# Minibinder variants against a CesT family protein

The target was a Tir chaperone protein (CesT) family protein from Succinivibrio.

Target sequence: MFNTENNFVTLIDTLGSRLKVSIMMSPQNTCCLVFDRDPVNFEIKNNILYIYAPIYSSENCEKKVLLEMLEENHLGDVFTSISPSTKDLCLNMLVTYECEYELFEKQLSVFVSKLRELKEKVKGNYLDQDNNSSTQSVKDMIVTALPV

Starting binder sequence: GNVEITFASRGPKLVETEYLREQNGLEQVYRLLAKEEELDSYLAQLIRHFPKHAAILEEALRRARDEGLSVTARFDDEGEDGELEVAPAPPPLN

Predicted structure:
């Protein structure tokens, strides 16, 4: 048994253990983990773990691409938005406090894969079927630390 | 791994801080804009995570806050040594 605040902290601590890092949340319950040059932001508020990552400047995106993203929002658990403060096109996902770690890890893996797919799409690397785009699991990231 | 923590004065009683840490090939990053009361709590949190570097972290924040500077503390979290880099503060936020 655990209280609601501890579940999100437990998810993040477990992720850190799997990645073999010590994750420190900011005083405002935020952190950013950079997965192979893709920064992914985590924020805990209102009994929700909000996960979001910038894709590209929305001002540099073609309208056709933005419309496609709106259509995809209808179908999936991850969704795109435009940050009013940065004007970045962002990918977003919400995790409820009752989410178990195994599902969290799977959802995060899907999120990172989708993030990479969308980044390639908006840079003009248009491929309807990007065969090089594979779902990179968090488990694969667990054994890989980026060499510095 | 390598840790970099910057405290930059951005106006009266306002400090922008950036936290960068590399560990096992993974980077952790966040930035926040903090007022005086938040800074004391944050410094305490940093010292809990990096107890061997308390002195350099205390001095970095003191110089940023008291002298109106941009101060970066750099250290290896497994070592005891560290360095401070001091620079002029960026423009105040309006």
């Amino acid at each position: 048994m655990f209280n609601t605040e501890n579940n999100f902290v437990t998810l993040i601590d477990t992720l850190g253990s799997r990645l073999k890092v010590s994750i420190m949340m900011s005083p405002q319950n935020t952190c950013c983990l950079v997965f192979d040059r893709d920064p992914v932001n985590f924020e805990i508020k209102n009994n929700i773990l909000y996960i979001y990552a910038p894709i590209y400047s929305s001002e540099n995106c073609e309208k056709k691409v933005l419309l496609e993203m709106l259509e995809e929002n209808h179908l999936g658990d991850v969704f795109t938005s435009i940050s009013p403060s940065t004007k970045d096109l962002c990918l977003n996902m919400l995790v409820t406090y009752e989410c178990e770690y195994e599902l969290f890890e799977k959802q995060l893996s899907v999120f990172v894969s989708k993030l990479r797919e969308l980044k390639e799409k908006v840079k003009g690397n248009y491929l309807d079927q990007d065969n090089n785009s594979s779902t990179q699991s968090v488990k694969d990231m667990i054994v890989t630390a980026l060499p510095v | 791994g390598n840790v970099e923590i910057t405290f930059a004065s951005r106006g009266p009683k306002l400090v922008e801080t950036e936290y960068l840490r590399e560990q096992n090939g993974l980077e952790q990053v966040y930035r926040l804009l903090a007022k005086e009361e938040e800074l004391d709590s944050y410094l305490a949190q940093l010292i809990r995570h990096f107890p061997k570097h308390a002195a350099i972290l205390e001095e970095a924040l003191r110089r940023a806050r008291d002298e109106g500077l941009s101060v970066t503390a750099r250290f290896d979290d497994e070592g005891e040594d560290g360095e401070l880099e001091v620079a002029p503060a960026p423009p105040p936020l309006n």

All structures and binding outcomes here were predicted in silico, not measured.

## 1. Candidate L33F

Following L33F, the complex showed severely impaired predicted binding. Binder L33, in strand 3, had only grazed target Q28, yet with phenylalanine the binder could not be placed reliably. So slight a contact did not explain the loss, though the rigid ring may have been hard to accommodate.

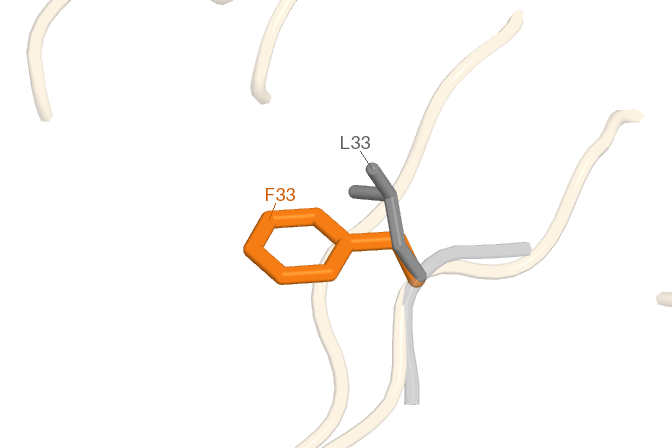
L33F on the earlier pose, old side chain gray and new orange, with no target residue (blue in other close-ups) near enough to draw. The close-ups each come from a single predicted structure, whose polar contacts are dashed; the description keeps to bonds found in a majority of the models.

## 2. Candidate Y30W

With Y30W, the binder's modelled hold on the target tightened greatly. In strand 3, tyrosine had rested against target M24 and S26. Tryptophan kept both, reached target M25, P27 and C31, and hydrogen-bonded to the M24 backbone. Its broader ring and NH donor probably suited this loop better.

Elsewhere, binder Y42 gained a hydrogen bond to target Q28 and binder F50 met target M24, while binder Q45 lost its bond to the target M25 backbone. This candidate became the running best.

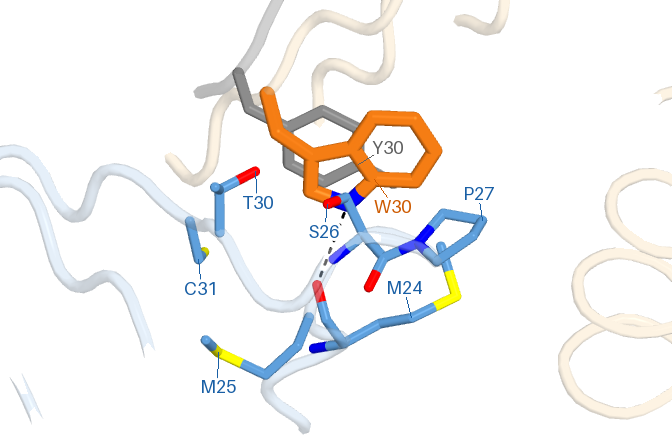
Y30W with target M24, M25, S26, P27, T30 and C31.

## 3. Candidate E27M+L46Y

With E27M+L46Y, the binder's predicted affinity fell sharply. Binder E27, in strand 3, had lain against target V34 and paired with its backbone, while L46, in the binder's helix 1, touched target M24. No dependable pose emerged. Losing the charged glutamate may have hurt, but neither substitution was tested alone.

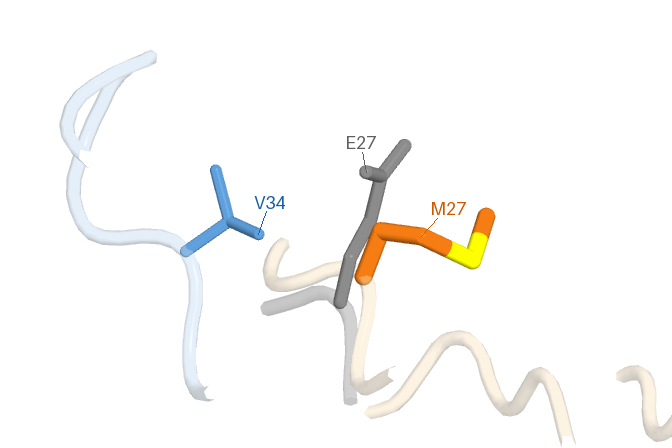
E27M overlaid on the earlier pose beside target V34.

## 4. Candidate R21K+E36D

Bottom line on R21K+E36D: much poorer predicted binding. Binder R21, in strand 2, had only brushed target S22, and binder E36, in helix 1, had no lasting target contact. Both substitutions preserved charge, yet the binder's placement became uncertain. The contacts offered no explanation.

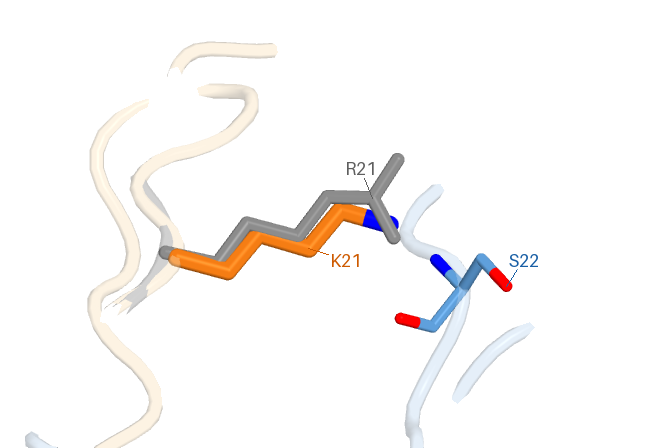
R21K overlaid on the earlier pose beside target S22.

## 5. Candidate R21Y

Following R21Y, the modelled complex showed greatly impaired binding. Arginine's light touch on target S22 gave way to a tyrosine with no stable partner. The binder shifted, losing its Y42 hydrogen bond to target Q28 and its F50 contact with target M24. Arginine may therefore have supported the pose indirectly.

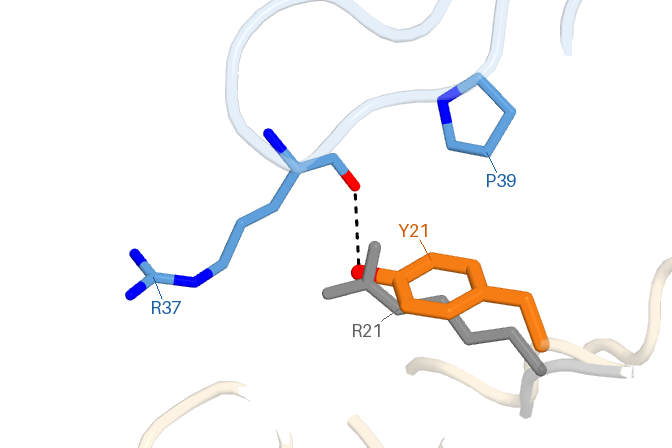
R21Y with target R37 and P39, the old binder overlaid on the new pose.

## 6. Candidate Q45H

With Q45H, the binder's predicted hold tightened. In helix 1, glutamine had leaned on target P27. Histidine kept that contact, added target S26 and hydrogen-bonded to the target M25 backbone. Its compact ring plausibly supplied both a packing surface and a well-placed polar nitrogen. The running best now carried Y30W+Q45H.

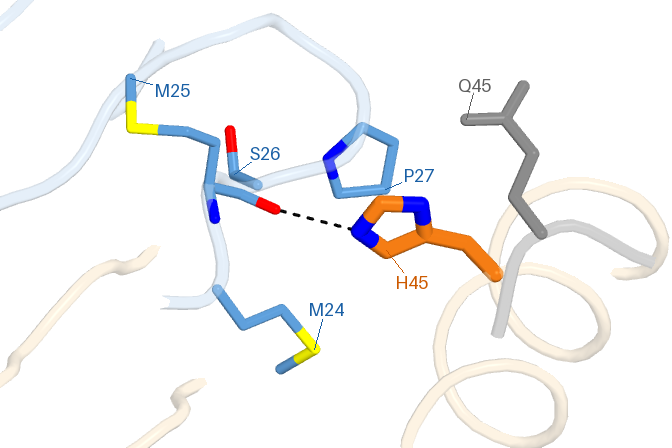
Q45H with target M24, M25, S26 and P27.

## 7. Candidate L33M+Y42R

With L33M+Y42R, computed affinity fell steeply, and no reliable pose remained. Binder L33 had made no persistent contact, whereas binder Y42, in helix 1, had covered target P27 and hydrogen-bonded to target Q28. Aromatic rings pack well on proline, so losing tyrosine was the likelier cause, although methionine could have contributed.

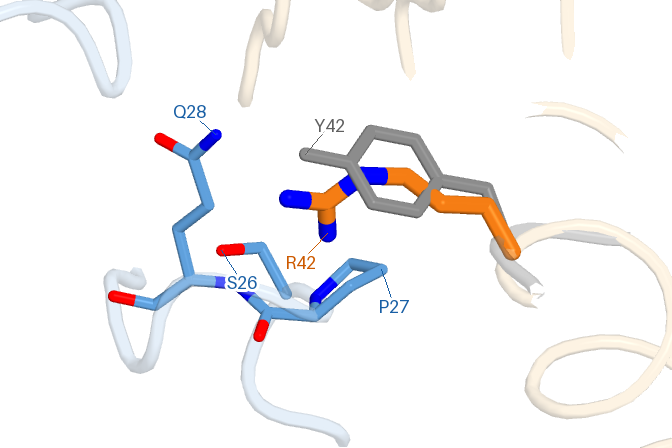
Y42R overlaid on the earlier pose with target S26, P27 and Q28.

## 8. Candidate W30N+R31S

Bottom line on W30N+R31S: far poorer expected binding. Binder W30 had spanned target M24 through P27 and C31, while its strand 3 neighbor R31 had no steady partner. The variant could not be docked with confidence. Asparagine was probably too small to replace the indole surface, though its effect was not isolated.

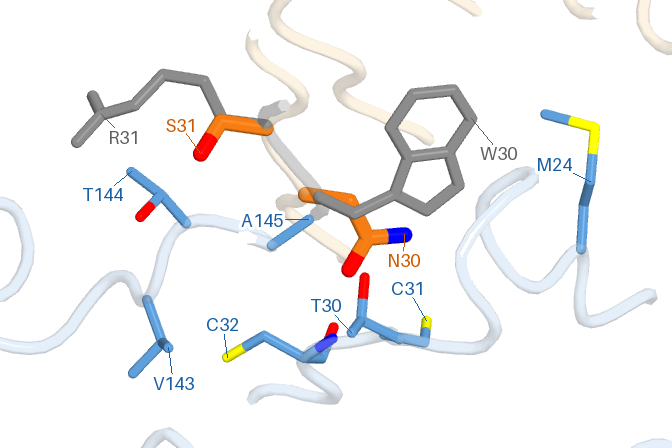
W30N+R31S overlaid on the earlier pose, with target residues including M24, T30, C31 and C32.

## 9. Candidate Q23I

Following Q23I, predicted binding was badly impaired, and the pose became uncertain. Binder Q23, in strand 2, had touched target V21 and hydrogen-bonded to the target S22 backbone. Isoleucine offered a nonpolar surface but no side-chain hydrogen bond, which suggested that packing alone was insufficient here.

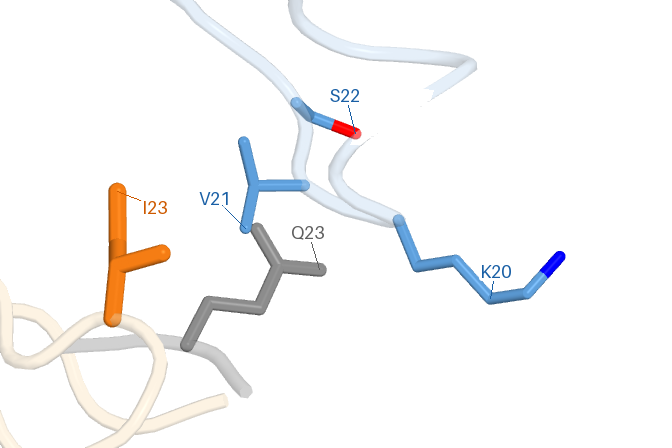
Q23I overlaid on the earlier pose with target K20, V21 and S22.

## 10. Candidate Q23H+H45V

With Q23H+H45V, the modelled hold loosened drastically. Binder Q23 and H45 had bonded to the target backbone at S22 and M25, respectively, and neither replacement kept a steady contact. The binder moved, also losing its N24 bond to the target L19 backbone and its L26 packing against target F35. Either substitution, or both, may have unsettled the pose.

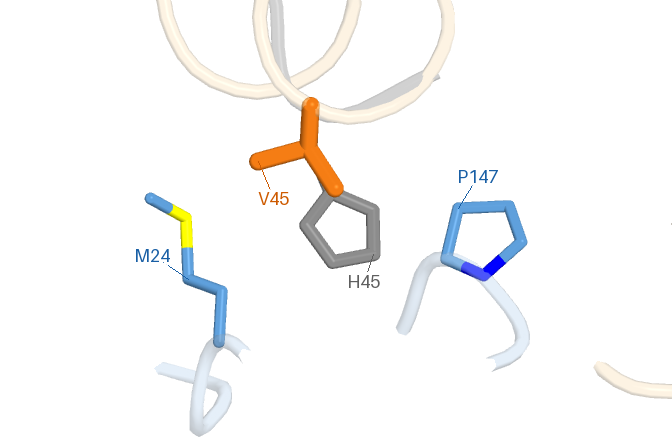
H45V with target M24 and P147, the old binder overlaid on the new pose.

## 11. Candidate Q23F

With Q23F, predicted affinity fell a long way, leaving no trustworthy pose. Phenylalanine might have packed against target V21, but its ring could not reproduce glutamine's bond to the target S22 backbone. Together with the isoleucine and histidine candidates, this pointed to a need for glutamine's reach and flexible amide.

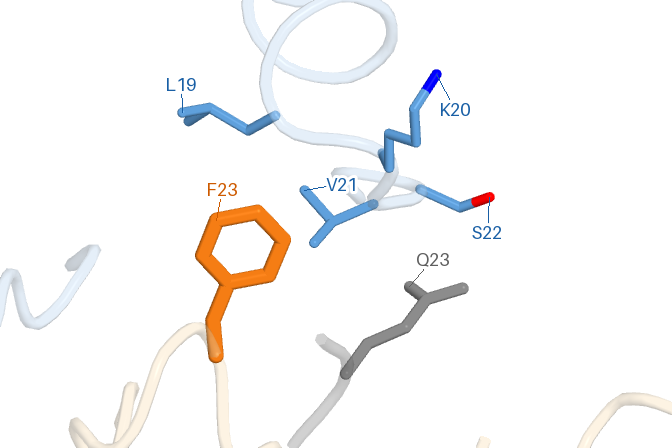
Q23F overlaid on the earlier pose with target L19, K20, V21 and S22.

## 12. Candidate F50I

Bottom line on F50I: much poorer computed binding. F50, in a binder loop, had been one of several rings around target M24. With isoleucine, the complex had no convincing arrangement. Methionine packs favorably against aromatic faces, and the smaller, branched side chain may have left that enclosure incomplete.

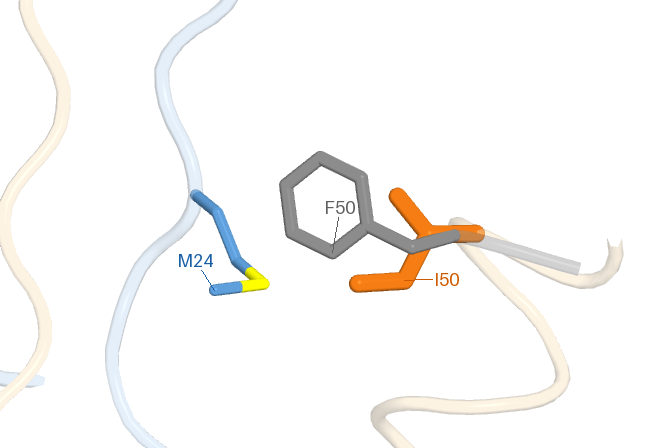
F50I overlaid on the earlier pose beside target M24.

## 13. Candidate L26P+L46Q

Following L26P+L46Q, the complex showed heavily impaired predicted binding and no reliable geometry. Binder L26, in strand 3, had nestled against target V21, L33 and F35, and binder L46 against target M24. Proline could have distorted the pairing strand, and glutamine could have weakened nonpolar packing. Their effects could not be separated.

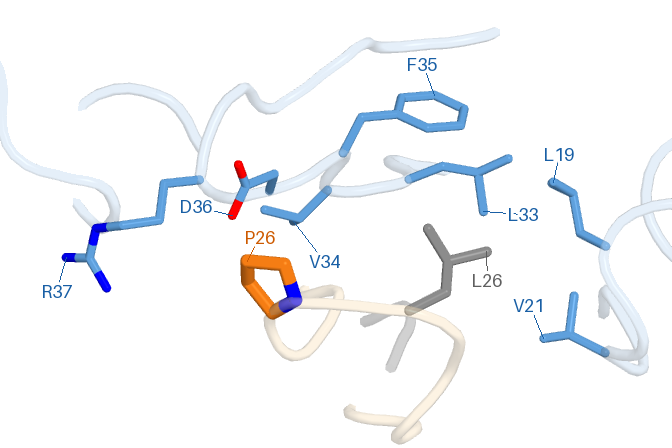
L26P overlaid on the earlier pose, with target residues including V21, L33, V34 and F35.

## 14. Candidate Y19F+H45F

With Y19F+H45F, the binder's expected hold loosened. Binder position 19, in strand 2, touched target M24 with either ring. Binder F45 met target M24 and P27 but lacked histidine's contact with S26 and bond to the M25 backbone. Binder Q28 also parted from target I23, and binder L46 from target M24. The missing hydrogen bond was a plausible but unisolated cause.

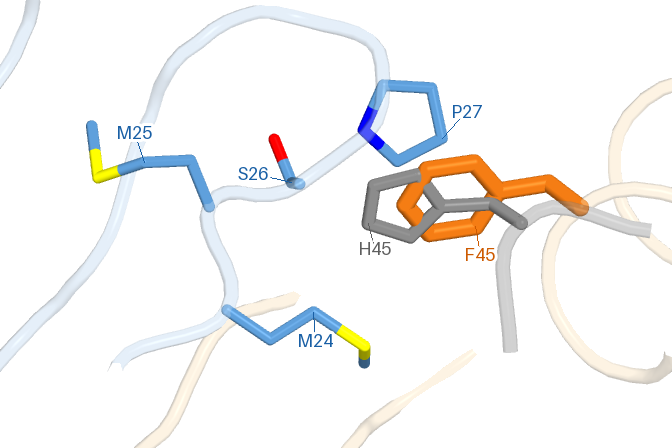
H45F with target M24, M25, S26 and P27.

## 15. Candidate Y42Q+H45Q

With Y42Q+H45Q, modelled affinity fell markedly. Binder Q42 merely skimmed target P27 and lacked tyrosine's bond to target Q28. Binder Q45 retained target P27 but not the M25 backbone bond. As the pose shifted, binder Q28 left target I23 and L33, and binder F50 left target M24. The two helix rings had probably helped seat the binder on this loop.

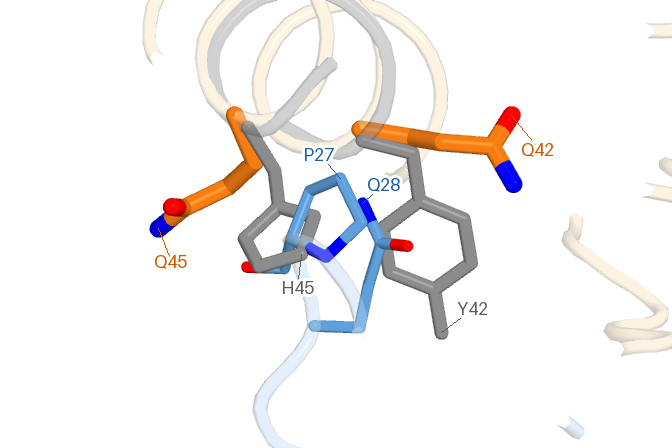
Y42Q+H45Q with target P27 and Q28, the old binder overlaid on the new pose.

## 16. Candidate V29S+L46Y

Bottom line on V29S+L46Y: improved predicted binding, and a new running best. In strand 3, binder S29 kept valine's backbone pairing with target C32. Binder Y46 kept leucine's contact with target M24 and also reached P27. Binder H45 gained target M24, and the binder L33 backbone bonded to target Q28, although binder Q28 lost its packing against target I23 and L33.

Another ring against the loop may have helped, but neither substitution could be credited alone. L46Y had also appeared in candidate 3, so that loss probably involved E27M or the different background.

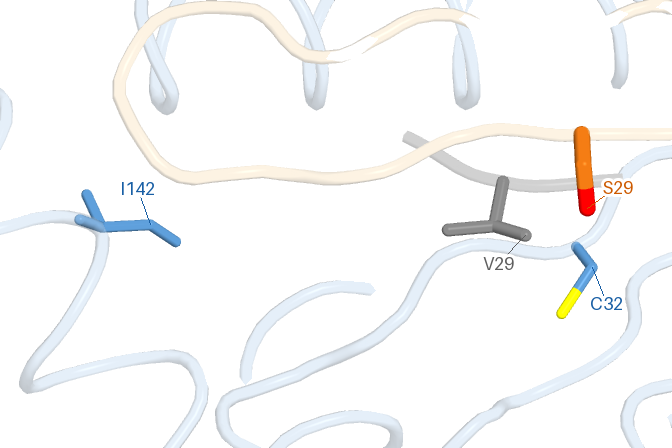
V29S with target C32 and I142.

## 17. Candidate L33N

Following L33N, the complex showed essentially unchanged predicted binding, and the substitution was not kept. The binder L33 backbone had bonded to target Q28, whereas asparagine made no lasting contact. That bond therefore seemed dispensable, and the earlier loss with phenylalanine may have reflected bulk more than a need for leucine.

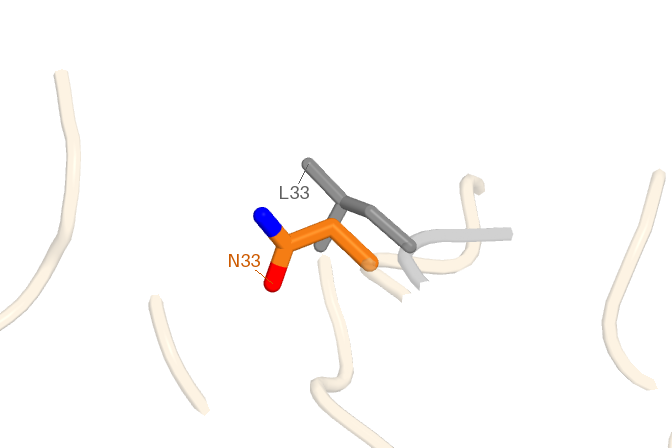
L33N, with no target residue near enough to draw.

## Overall best design

Candidate 16 was the overall best. It carried V29S+Y30W+Q45H+L46Y and was predicted to bind far better than the starting design, with a confidently modelled interface.

Final binder sequence: GNVEITFASRGPKLVETEYLREQNGLEQSWRLLAKEEELDSYLAHYIRHFPKHAAILEEALRRARDEGLSVTARFDDEGEDGELEVAPAPPPLN

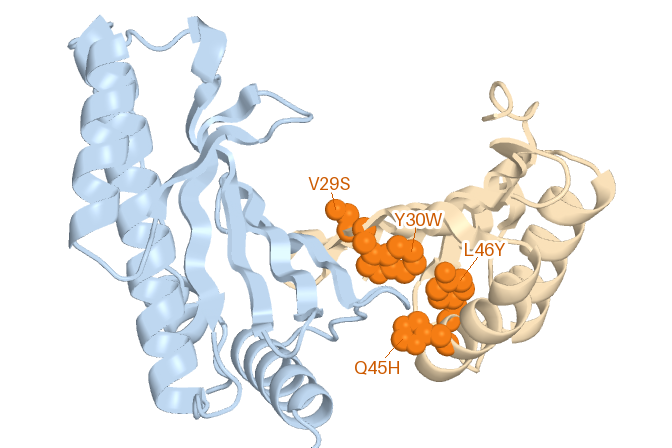
The final complex, target pale blue and binder pale orange, with side chains that differ from the start as orange spheres.

## What this target wants from a binder

The predictions favored aromatic side chains around the target loop from M24 to Q28. Binder Y19, W30, H45, Y46, H49 and F50 surrounded target M24, while binder W30, Y42, H45 and Y46 covered target P27. The clearest preferences were tryptophan at 30 and histidine at 45, each combining ring packing with a hydrogen bond to the target backbone.

The favored designs also paired binder positions 27 and 29 with the backbone of target V34 and C32, with either valine or serine serving at 29. Nearby, they kept the binder's nonpolar L26 against target V21 and F35, and its polar R21, Q23, N24 and Q28 along the target backbone at L19, S22 and M24.

Single substitutions argued against isoleucine or phenylalanine at binder position 23, tyrosine at 21, phenylalanine at 33 and isoleucine at 50. Paired substitutions cautioned, less directly, against proline at 26, methionine at 27, and giving up W30, Y42 or H45. Even lightly contacting positions were not always safe to change in these predictions.